Designing a minibinder against a ribosomal RNA methyltransferase

A tryptophan, the only one in the chain, sits on a helical face of our target, ribosomal RNA small subunit methyltransferase G from an uncultured bacterium. All structures and outcomes here are computational, predicted rather than measured in an experiment.

Target sequence: MKSFLSKALTENGHHFSPMIEQHILAYLDLLTQWNRVFNLTAIRDPNEMVMRHIVDSLSIKKYLHGDRVIDVGSGAGLPGIPLALAEPQKEFVLLDSSQKKTRFLTQAVYELSLKNVTVVHARAECFHPAQGFDSIITRALASLKDMLLATRHLLNEQGQFLAMKGVYPLEEIKDIPDEFTLLSVHELKLQGLDAKRHLVCIKVKGALRGENNRDR

Starting binder, 92 residues: SEEIFEAAIRGPHTVSSLTFAVAMIADSGTYDAEKIEQVVEASLELIRRSRQPGRVREIQARLRRDVAAGDDDGTEQNLDALRQALIAAGRE

Structure prediction before any mutation:
Amino acid sequence: MKSFLSKALTENGHHFSPMIEQHILAYLDLLTQWNRVFNLTAIRDPNEMVMRHIVDSLSIKKYLHGDRVIDVGSGAGLPGIPLALAEPQKEFVLLDSSQKKTRFLTQAVYELSLKNVTVVHARAECFHPAQGFDSIITRALASLKDMLLATRHLLNEQGQFLAMKGVYPLEEIKDIPDEFTLLSVHELKLQGLDAKRHLVCIKVKGALRGENNRDR
Amino acid sequence: SEEIFEAAIRGPHTVSSLTFAVAMIADSGTYDAEKIEQVVEASLELIRRSRQPGRVREIQARLRRDVAAGDDDGTEQNLDALRQALIAAGRE
């Protein structure tokens, strides 16, 4: 697994210190251990875990906006933990409504000594932090519309929603509420993985300013 | 599985192995008094180097009452408290 990880990272444009690669390996070992009992992921093959968890998570690293990031529906910590390992200067919140998932996440933060990560056990619509986020990430199965409406209150001014999708989500894009603007859809090409991957970037529309306050 | 739990309890005892064993009991939904006693006794062995084994003894007393009464909510809460005590001990 170690040599495969290093090769897969390099082929996908990631050049980390040996310490960061070691922490990624430690995360995968912890995930493998807990997965024996808790069914945190369906993926059991070590090389598939590297590609479908680590490389896939890191594919959106360059699109992270600002310094405060929330991973909504983080699950086993994907993409949040790989991103937090790769971006130690950014602050990450891993949010999940499942107690089983947040127990694992809390353990992973402890075992990996992640100082830039906070785990929150809550539903997104019930989480009200004192400070919002510059990037809201989701890999959850919920629709774009549902995620946008559930998480709008978490977004800082100029912040962005980053929705990870497999196939191009044409129908979900059509359902984006009017208060949001589609910024971009990025096709993510992952070397060594034959799978469709897209990142949908969305922001709140600019200020709704009108001197006349017309029908809006 | 039974084999994975027994391996975690047999030793050597670490914060990692014991917190995992606690999580297994909590996830199973079957609050076996013998397994709970095994994990608590192993936790006391680990934590005796800590200044505060009294916290774990209080958790043990609550677990004994809750399991005997069939109070699954109380059992789960005190299993989580045990896990937090183990994590705190590992940071000392």

The starting design has no reliable placement on the target. Each mutant is built on the current lead and compared with it. Edited positions always belong to the binder.

Mutant 1. I4D puts an acid in helix 1, and A26Y a large ring in helix 2. With the starting design unplaced, neither old residue has known partners. The ranking is essentially unchanged, and the edits are dropped. This mutant finds no settled pose either.

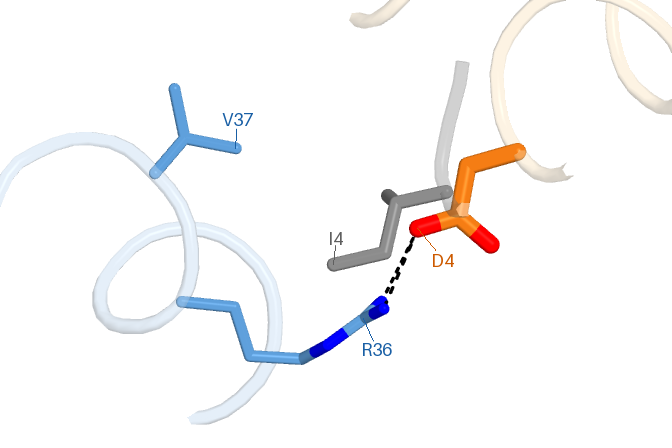
I4D near target R36 and V37, with the old side chain gray, the new one orange and target residues blue. Here and below, any dashes link polar atoms that lie close in one sampled model; the text goes by what most predictions agree on, which may be fewer bonds.

Mutant 2. I4A trims helix 1, while A23E and D27L add one acid and remove another on helix 2, all at positions without defined contacts. The mutant ranks worse. Its placement stays uncertain, so there is no interface from which to read a cause.

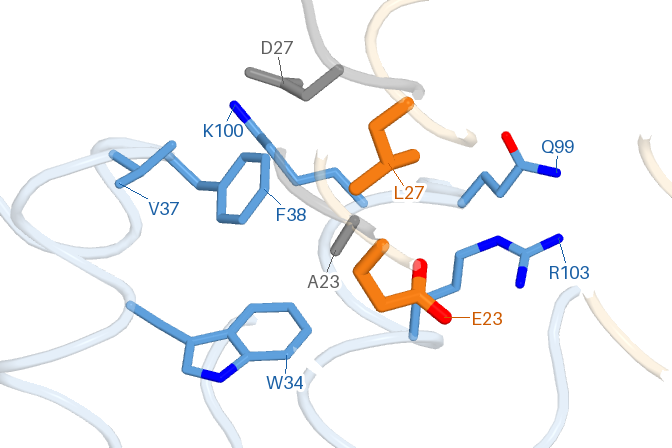
D27L and A23E, with target W34, V37, F38, Q99, K100 and R103.

Mutant 3. F20Y adds a hydroxyl and A23R a long cation to helix 2, and R91L removes a charge from helix 5. None of the old residues has an assignable partner. The calculation disfavors the set. Again the binder docks unconvincingly, and the three effects cannot be separated.

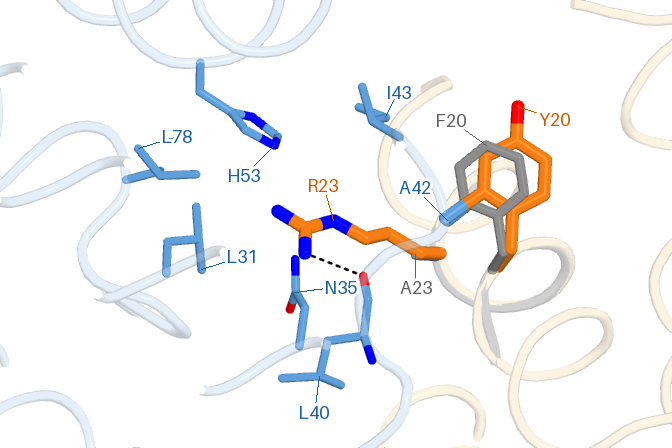
F20Y and A23R, with the old binder overlaid on the new pose, near target L31, N35, L40, A42, I43, H53 and L78.

Mutant 4. I4A returns with V15Y and A23L, which enlarge two helix 2 side chains in the still unplaced binder. Together they are predicted to impair binding. The extra bulk yields no dependable pose.

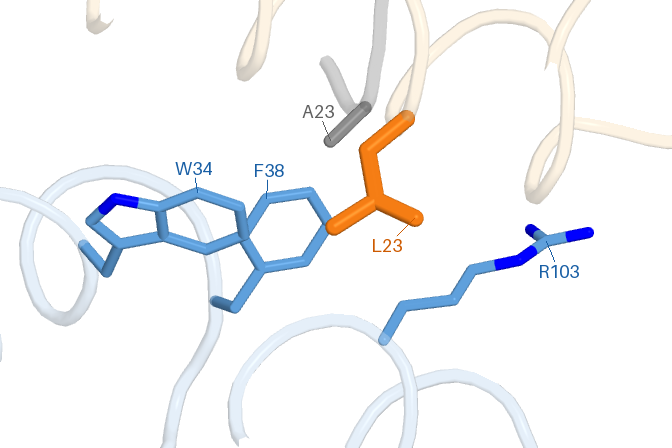
A23L, with target W34, F38 and R103.

Mutant 5. V15I adds a carbon on helix 2 and I87V removes one from helix 5, again with no established contacts. Conservative as it is, the pair ranks worse. The docking remains too doubtful to say why.

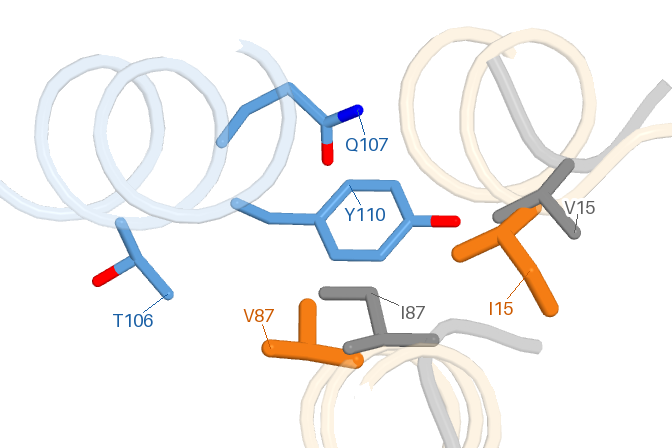
I87V and V15I, with target T106, Q107 and Y110.

Mutant 6. F20Y is now paired with R83W on helix 5; neither F20 nor R83 has a known partner. This mutant ranks better and becomes the current lead. A credible pose appears: Y20 lies against target Q33, W34, V37 and F38 and hydrogen-bonds to the Q33 backbone, while W83 rests on target R103. Tyrosine seems to suit this patch, offering a ring to the hydrophobic side chains and a hydroxyl to the main chain. Still, F20Y did not rescue mutant 3, and the credit here belongs to the pair.

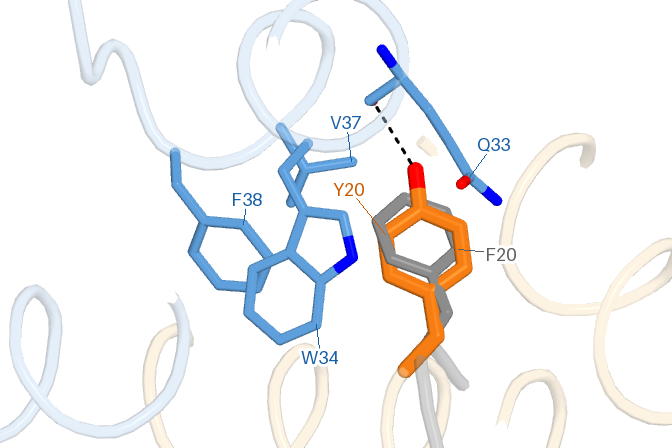
F20Y, with target Q33, W34, V37 and F38.

Mutant 7. R51P changes a loop residue that has no lasting contact with the target. The result ranks far better, and the proline is kept. P51 does not engage the target either, though binder D27 now packs against target K100. Proline restricts the backbone, so it may steady the loop and the helices it joins, but the contacts alone do not account for so large a gain.

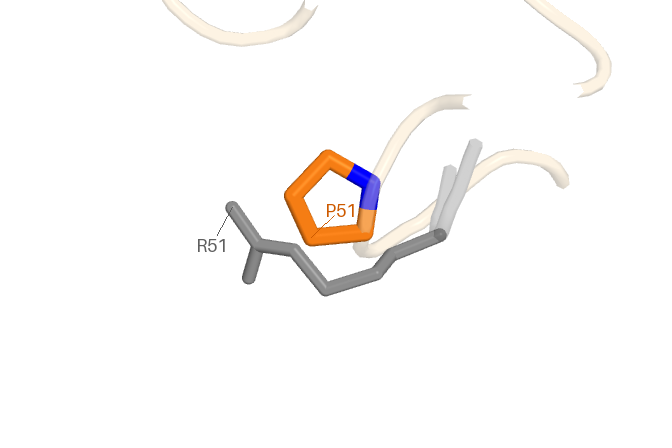
R51P, with no target residue near enough to draw.

Mutant 8. Y20F removes the hydroxyl that bonds to the target's Q33 backbone, and I87K puts a charge where isoleucine leans on target Y110. The calculation strongly disfavors this mutant. The defined pose is gone altogether. Losing the hydrogen bond, disrupting a hydrophobic contact, or both could be responsible.

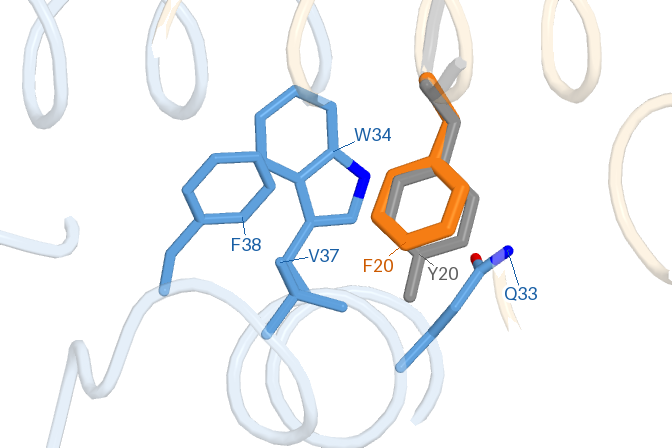
Y20F, with target Q33, W34, V37 and F38.

Mutant 9. W83M and I87M place methionines on successive turns of helix 5, where W83 touches target R103 and T106, and I87 touches Y110. The pair is predicted to improve binding and is carried forward. M83 keeps R103, while M87 spreads across T106, Q107 and Y110. Binder S16 gains a backbone hydrogen bond with target Q107, and R103 picks up packing from binder A26 and a salt bridge from E76. Flexible, unbranched side chains probably let both helices settle closer, though neither edit is tested alone.

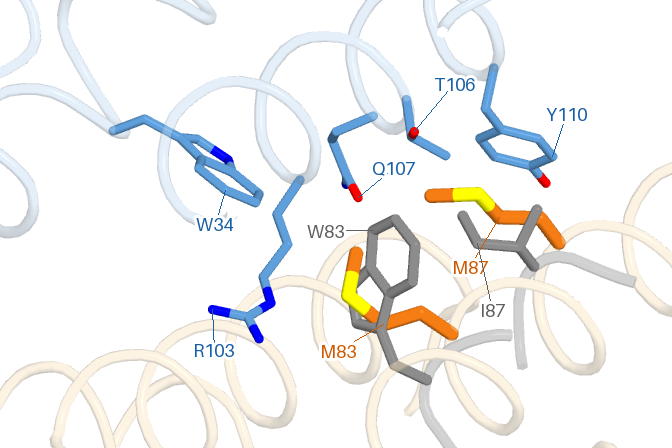
I87M and W83M, with target W34, R103, T106, Q107 and Y110.

Mutant 10. Y20M and M24F shift the aromatic ring a turn along helix 2. Y20 covers the target patch from Q33 to F38, and M24 covers V37 and F38. The mutant ranks far worse. M20 retains only Q33 and W34, without the hydrogen bond, and F24 only V37; the S16 bond to target Q107 also goes. Neither new residue reaches F38, suggesting that ring position matters more than overall hydrophobicity.

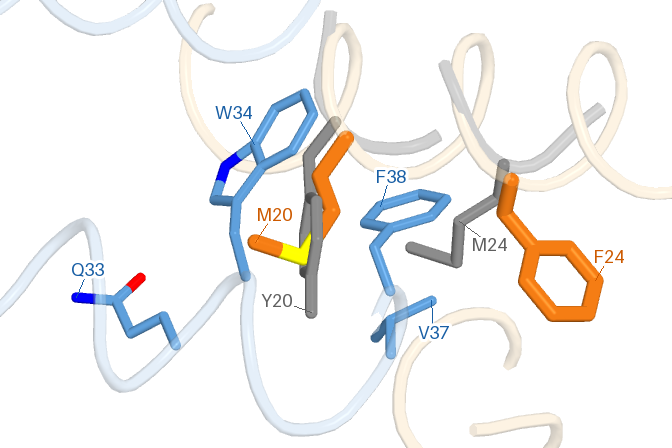
Y20M and M24F, with target Q33, W34, V37 and F38.

Mutant 11. I47V, Q60R and G74A fall in helices 3, 4 and 5, at positions that make no persistent target contact. The calculation favors the trio, which becomes the current lead. The new residues also stay clear of the target, but binder E76 now packs on R103. Alanine is a better helix former than glycine and might firm up helix 5, although no edit can be singled out.

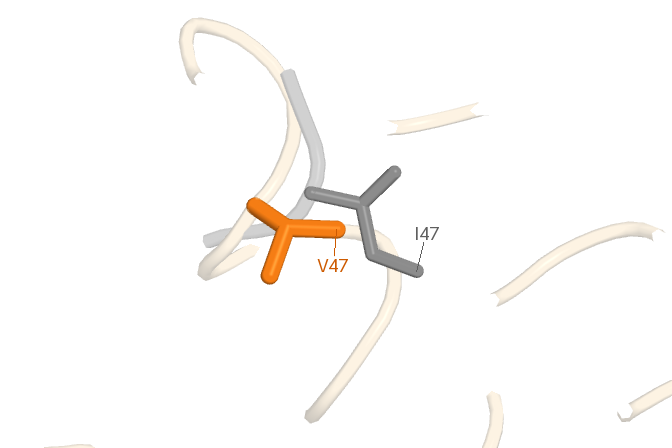
I47V, with no target residue within drawing range.

Mutant 12. T19I replaces a helix 2 threonine that hydrogen-bonds to target Q107. This single edit is predicted to impair binding severely. I19 still touches Q107 but cannot bond to it. Q107 also loses its bond with binder S16 and its packing with M87, and E76 stops packing on R103. The small hydroxyl side chain seems to hold Q107 where its other partners can reach it.

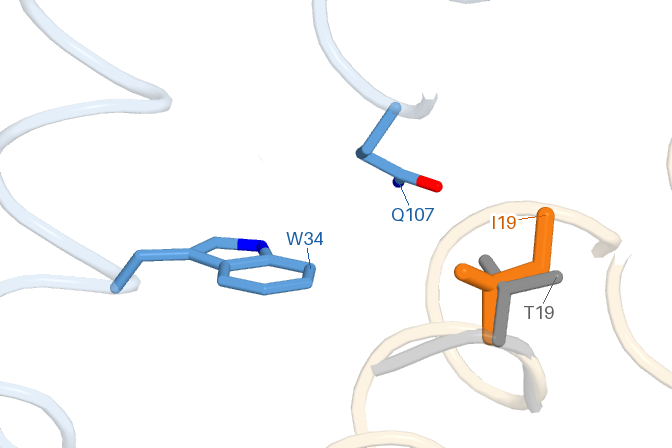
T19I, with target W34 and Q107.

Mutant 13. D80G and R91Y both alter helix 5. D80 hydrogen-bonds to target Q99 and forms a salt bridge with R103, while R91 lies on Y110. The mutant ranks worse. Y91 keeps the Y110 contact, but G80 holds nothing, and the packing of E76 on R103 lapses. The missing acid is the likelier cause, perhaps compounded by a glycine loosening the helix.

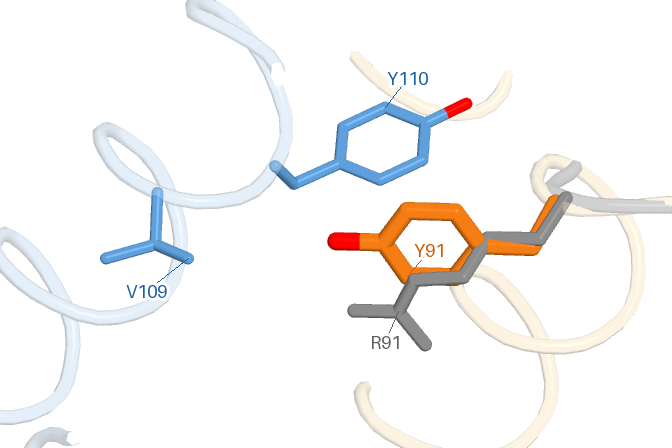
R91Y, with target V109 and Y110.

Mutant 14. Y20M again replaces the tyrosine bonded to the target's Q33 backbone, this time with M87V, which shortens the side chain spanning T106, Q107 and Y110. The pair is heavily disfavored by the calculation. M20 reaches only Q33 and W34, and V87 only Y110. Binder I4, S16 and A26 lose their contacts with R36, Q107 and R103, respectively. Reduced coverage at both positions plausibly loosens the whole interface.

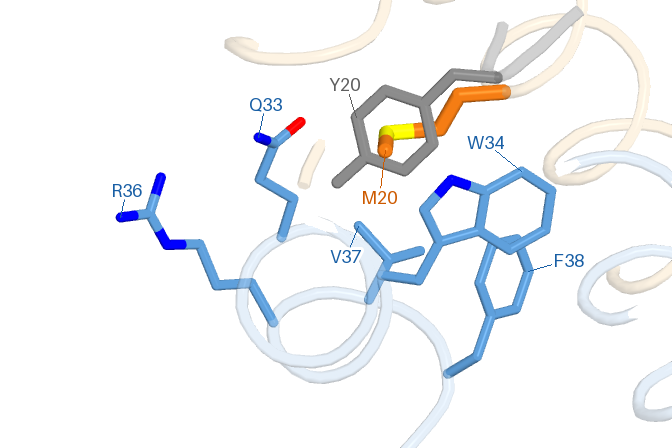
Y20M, with target Q33, W34, R36, V37 and F38.

Mutant 15. M87D and R91L change the helix 5 residues that share target Y110, with M87 also touching T106 and Q107. This ranks far worse. Both new residues still meet Y110, D87 hydrogen-bonds to Q107, and binder T19 packs against that glutamine. However, the T106 contact, the S16 bond to Q107 and the packing of A26 and E76 on R103 disappear. A short, charged side chain probably substitutes poorly for methionine's nonpolar length, though R91L may contribute.

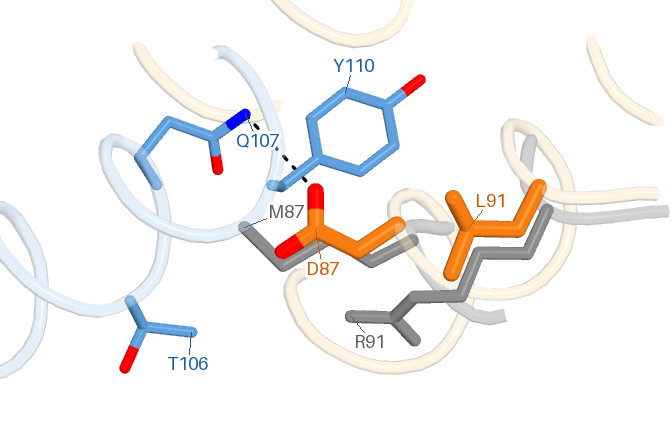
M87D and R91L, with target T106, Q107 and Y110.

Mutant 16. D80Y exchanges the acid paired with target Q99 and R103 for a ring. The edit is predicted to impair binding. Y80 packs on R103 and T106 and hydrogen-bonds to T106. Binder D27 leaves K100 to form a salt bridge with R103, and E76 shifts its packing from R103 to Q99. These new contacts apparently fail to replace a well-placed carboxylate, consistent with mutant 13.

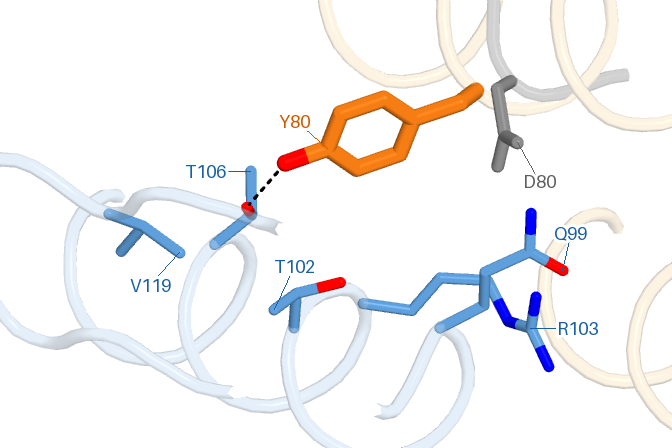
D80Y, with target Q99, T102, R103, T106 and V119.

Mutant 17. M83L swaps one hydrophobic residue for another where helix 5 rests on target R103. The calculation disfavors it by a wide margin. L83 only grazes R103 and T106, and both the S16 bond to Q107 and the E76 packing on R103 are lost. Methionine and tryptophan each pack on R103 from here, so leucine may simply lack the reach.

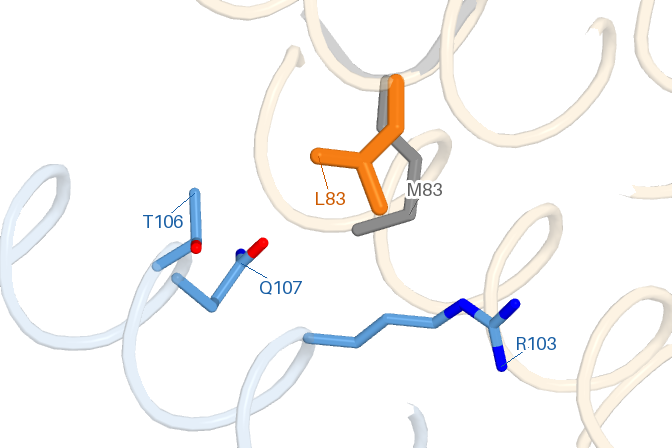
M83L, with target R103, T106 and Q107.

Mutant 18. M24Y replaces the methionine on target V37 and F38, and E76D shortens an acid that packs and pairs with R103. The mutant ranks far worse. Y24 touches only V37, as F24 did, and binder Y20 loses its packing on Q33. D76 keeps the salt bridge and gains a hydrogen bond to Q99, but no longer packs on R103. A poorly fitting ring or the shorter acid could explain the drop.

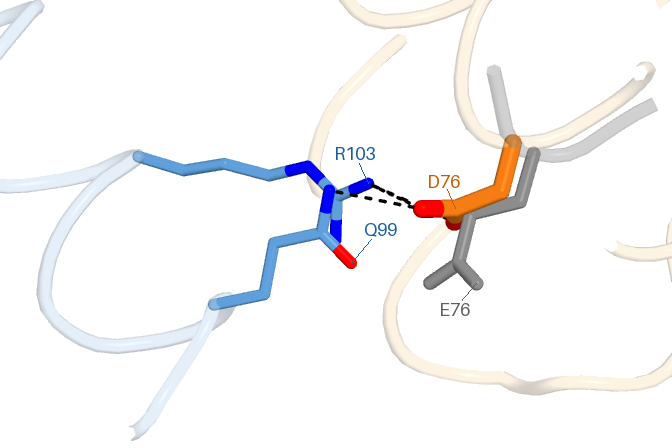
E76D, with target Q99 and R103.

The best design is mutant 11, which ranks far better than the start and has a confidently predicted interface. It carries F20Y, I47V, R51P, Q60R, G74A, R83M and I87M.

Final binder: SEEIFEAAIRGPHTVSSLTYAVAMIADSGTYDAEKIEQVVEASLELVRRSPQPGRVREIRARLRRDVAAGDDDATEQNLDALMQALMAAGRE

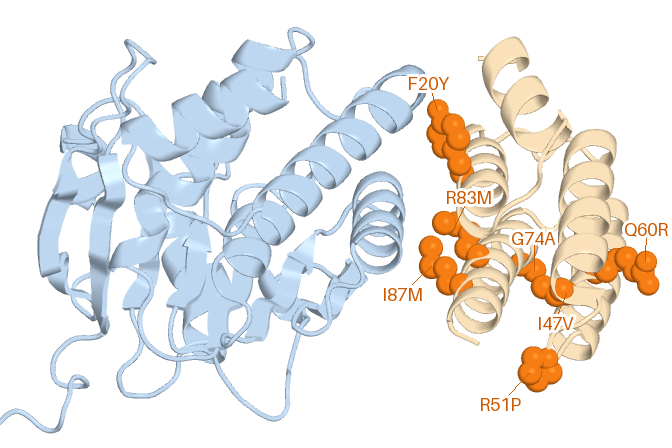
The final complex, with the target pale blue, the binder pale orange and side chains that differ from the start as orange spheres.

The predictions favor a binder that lays helices 2 and 5 across this site. For the target's hydrophobic patch of W34, V37 and F38, they favor tyrosine at binder position 20, bonded to the Q33 backbone, with methionine at 24. Binder A23 and I4 complete the cover. For target Q107 they favor polar partners, binder T19 and S16, with S16 also bonding to target E111. Around target R103, the favored arrangement is glutamate at 76, aspartate at 80 and methionine at 83, with A26 alongside and D27 against F38 and K100. Methionine at 87 spans target T106, Q107 and Y110, and binder V15 and R91 also pack on Y110. Away from the interface, proline at loop position 51 is strongly favored.

The substitutions the predictions most clearly advise against, each tested singly, are isoleucine at 19, tyrosine at 80 and leucine at 83. Replacing Y20, putting a ring at 24, shortening E76, or placing a short or charged residue at 87 is also disfavored, though each was tried only in combination with other edits.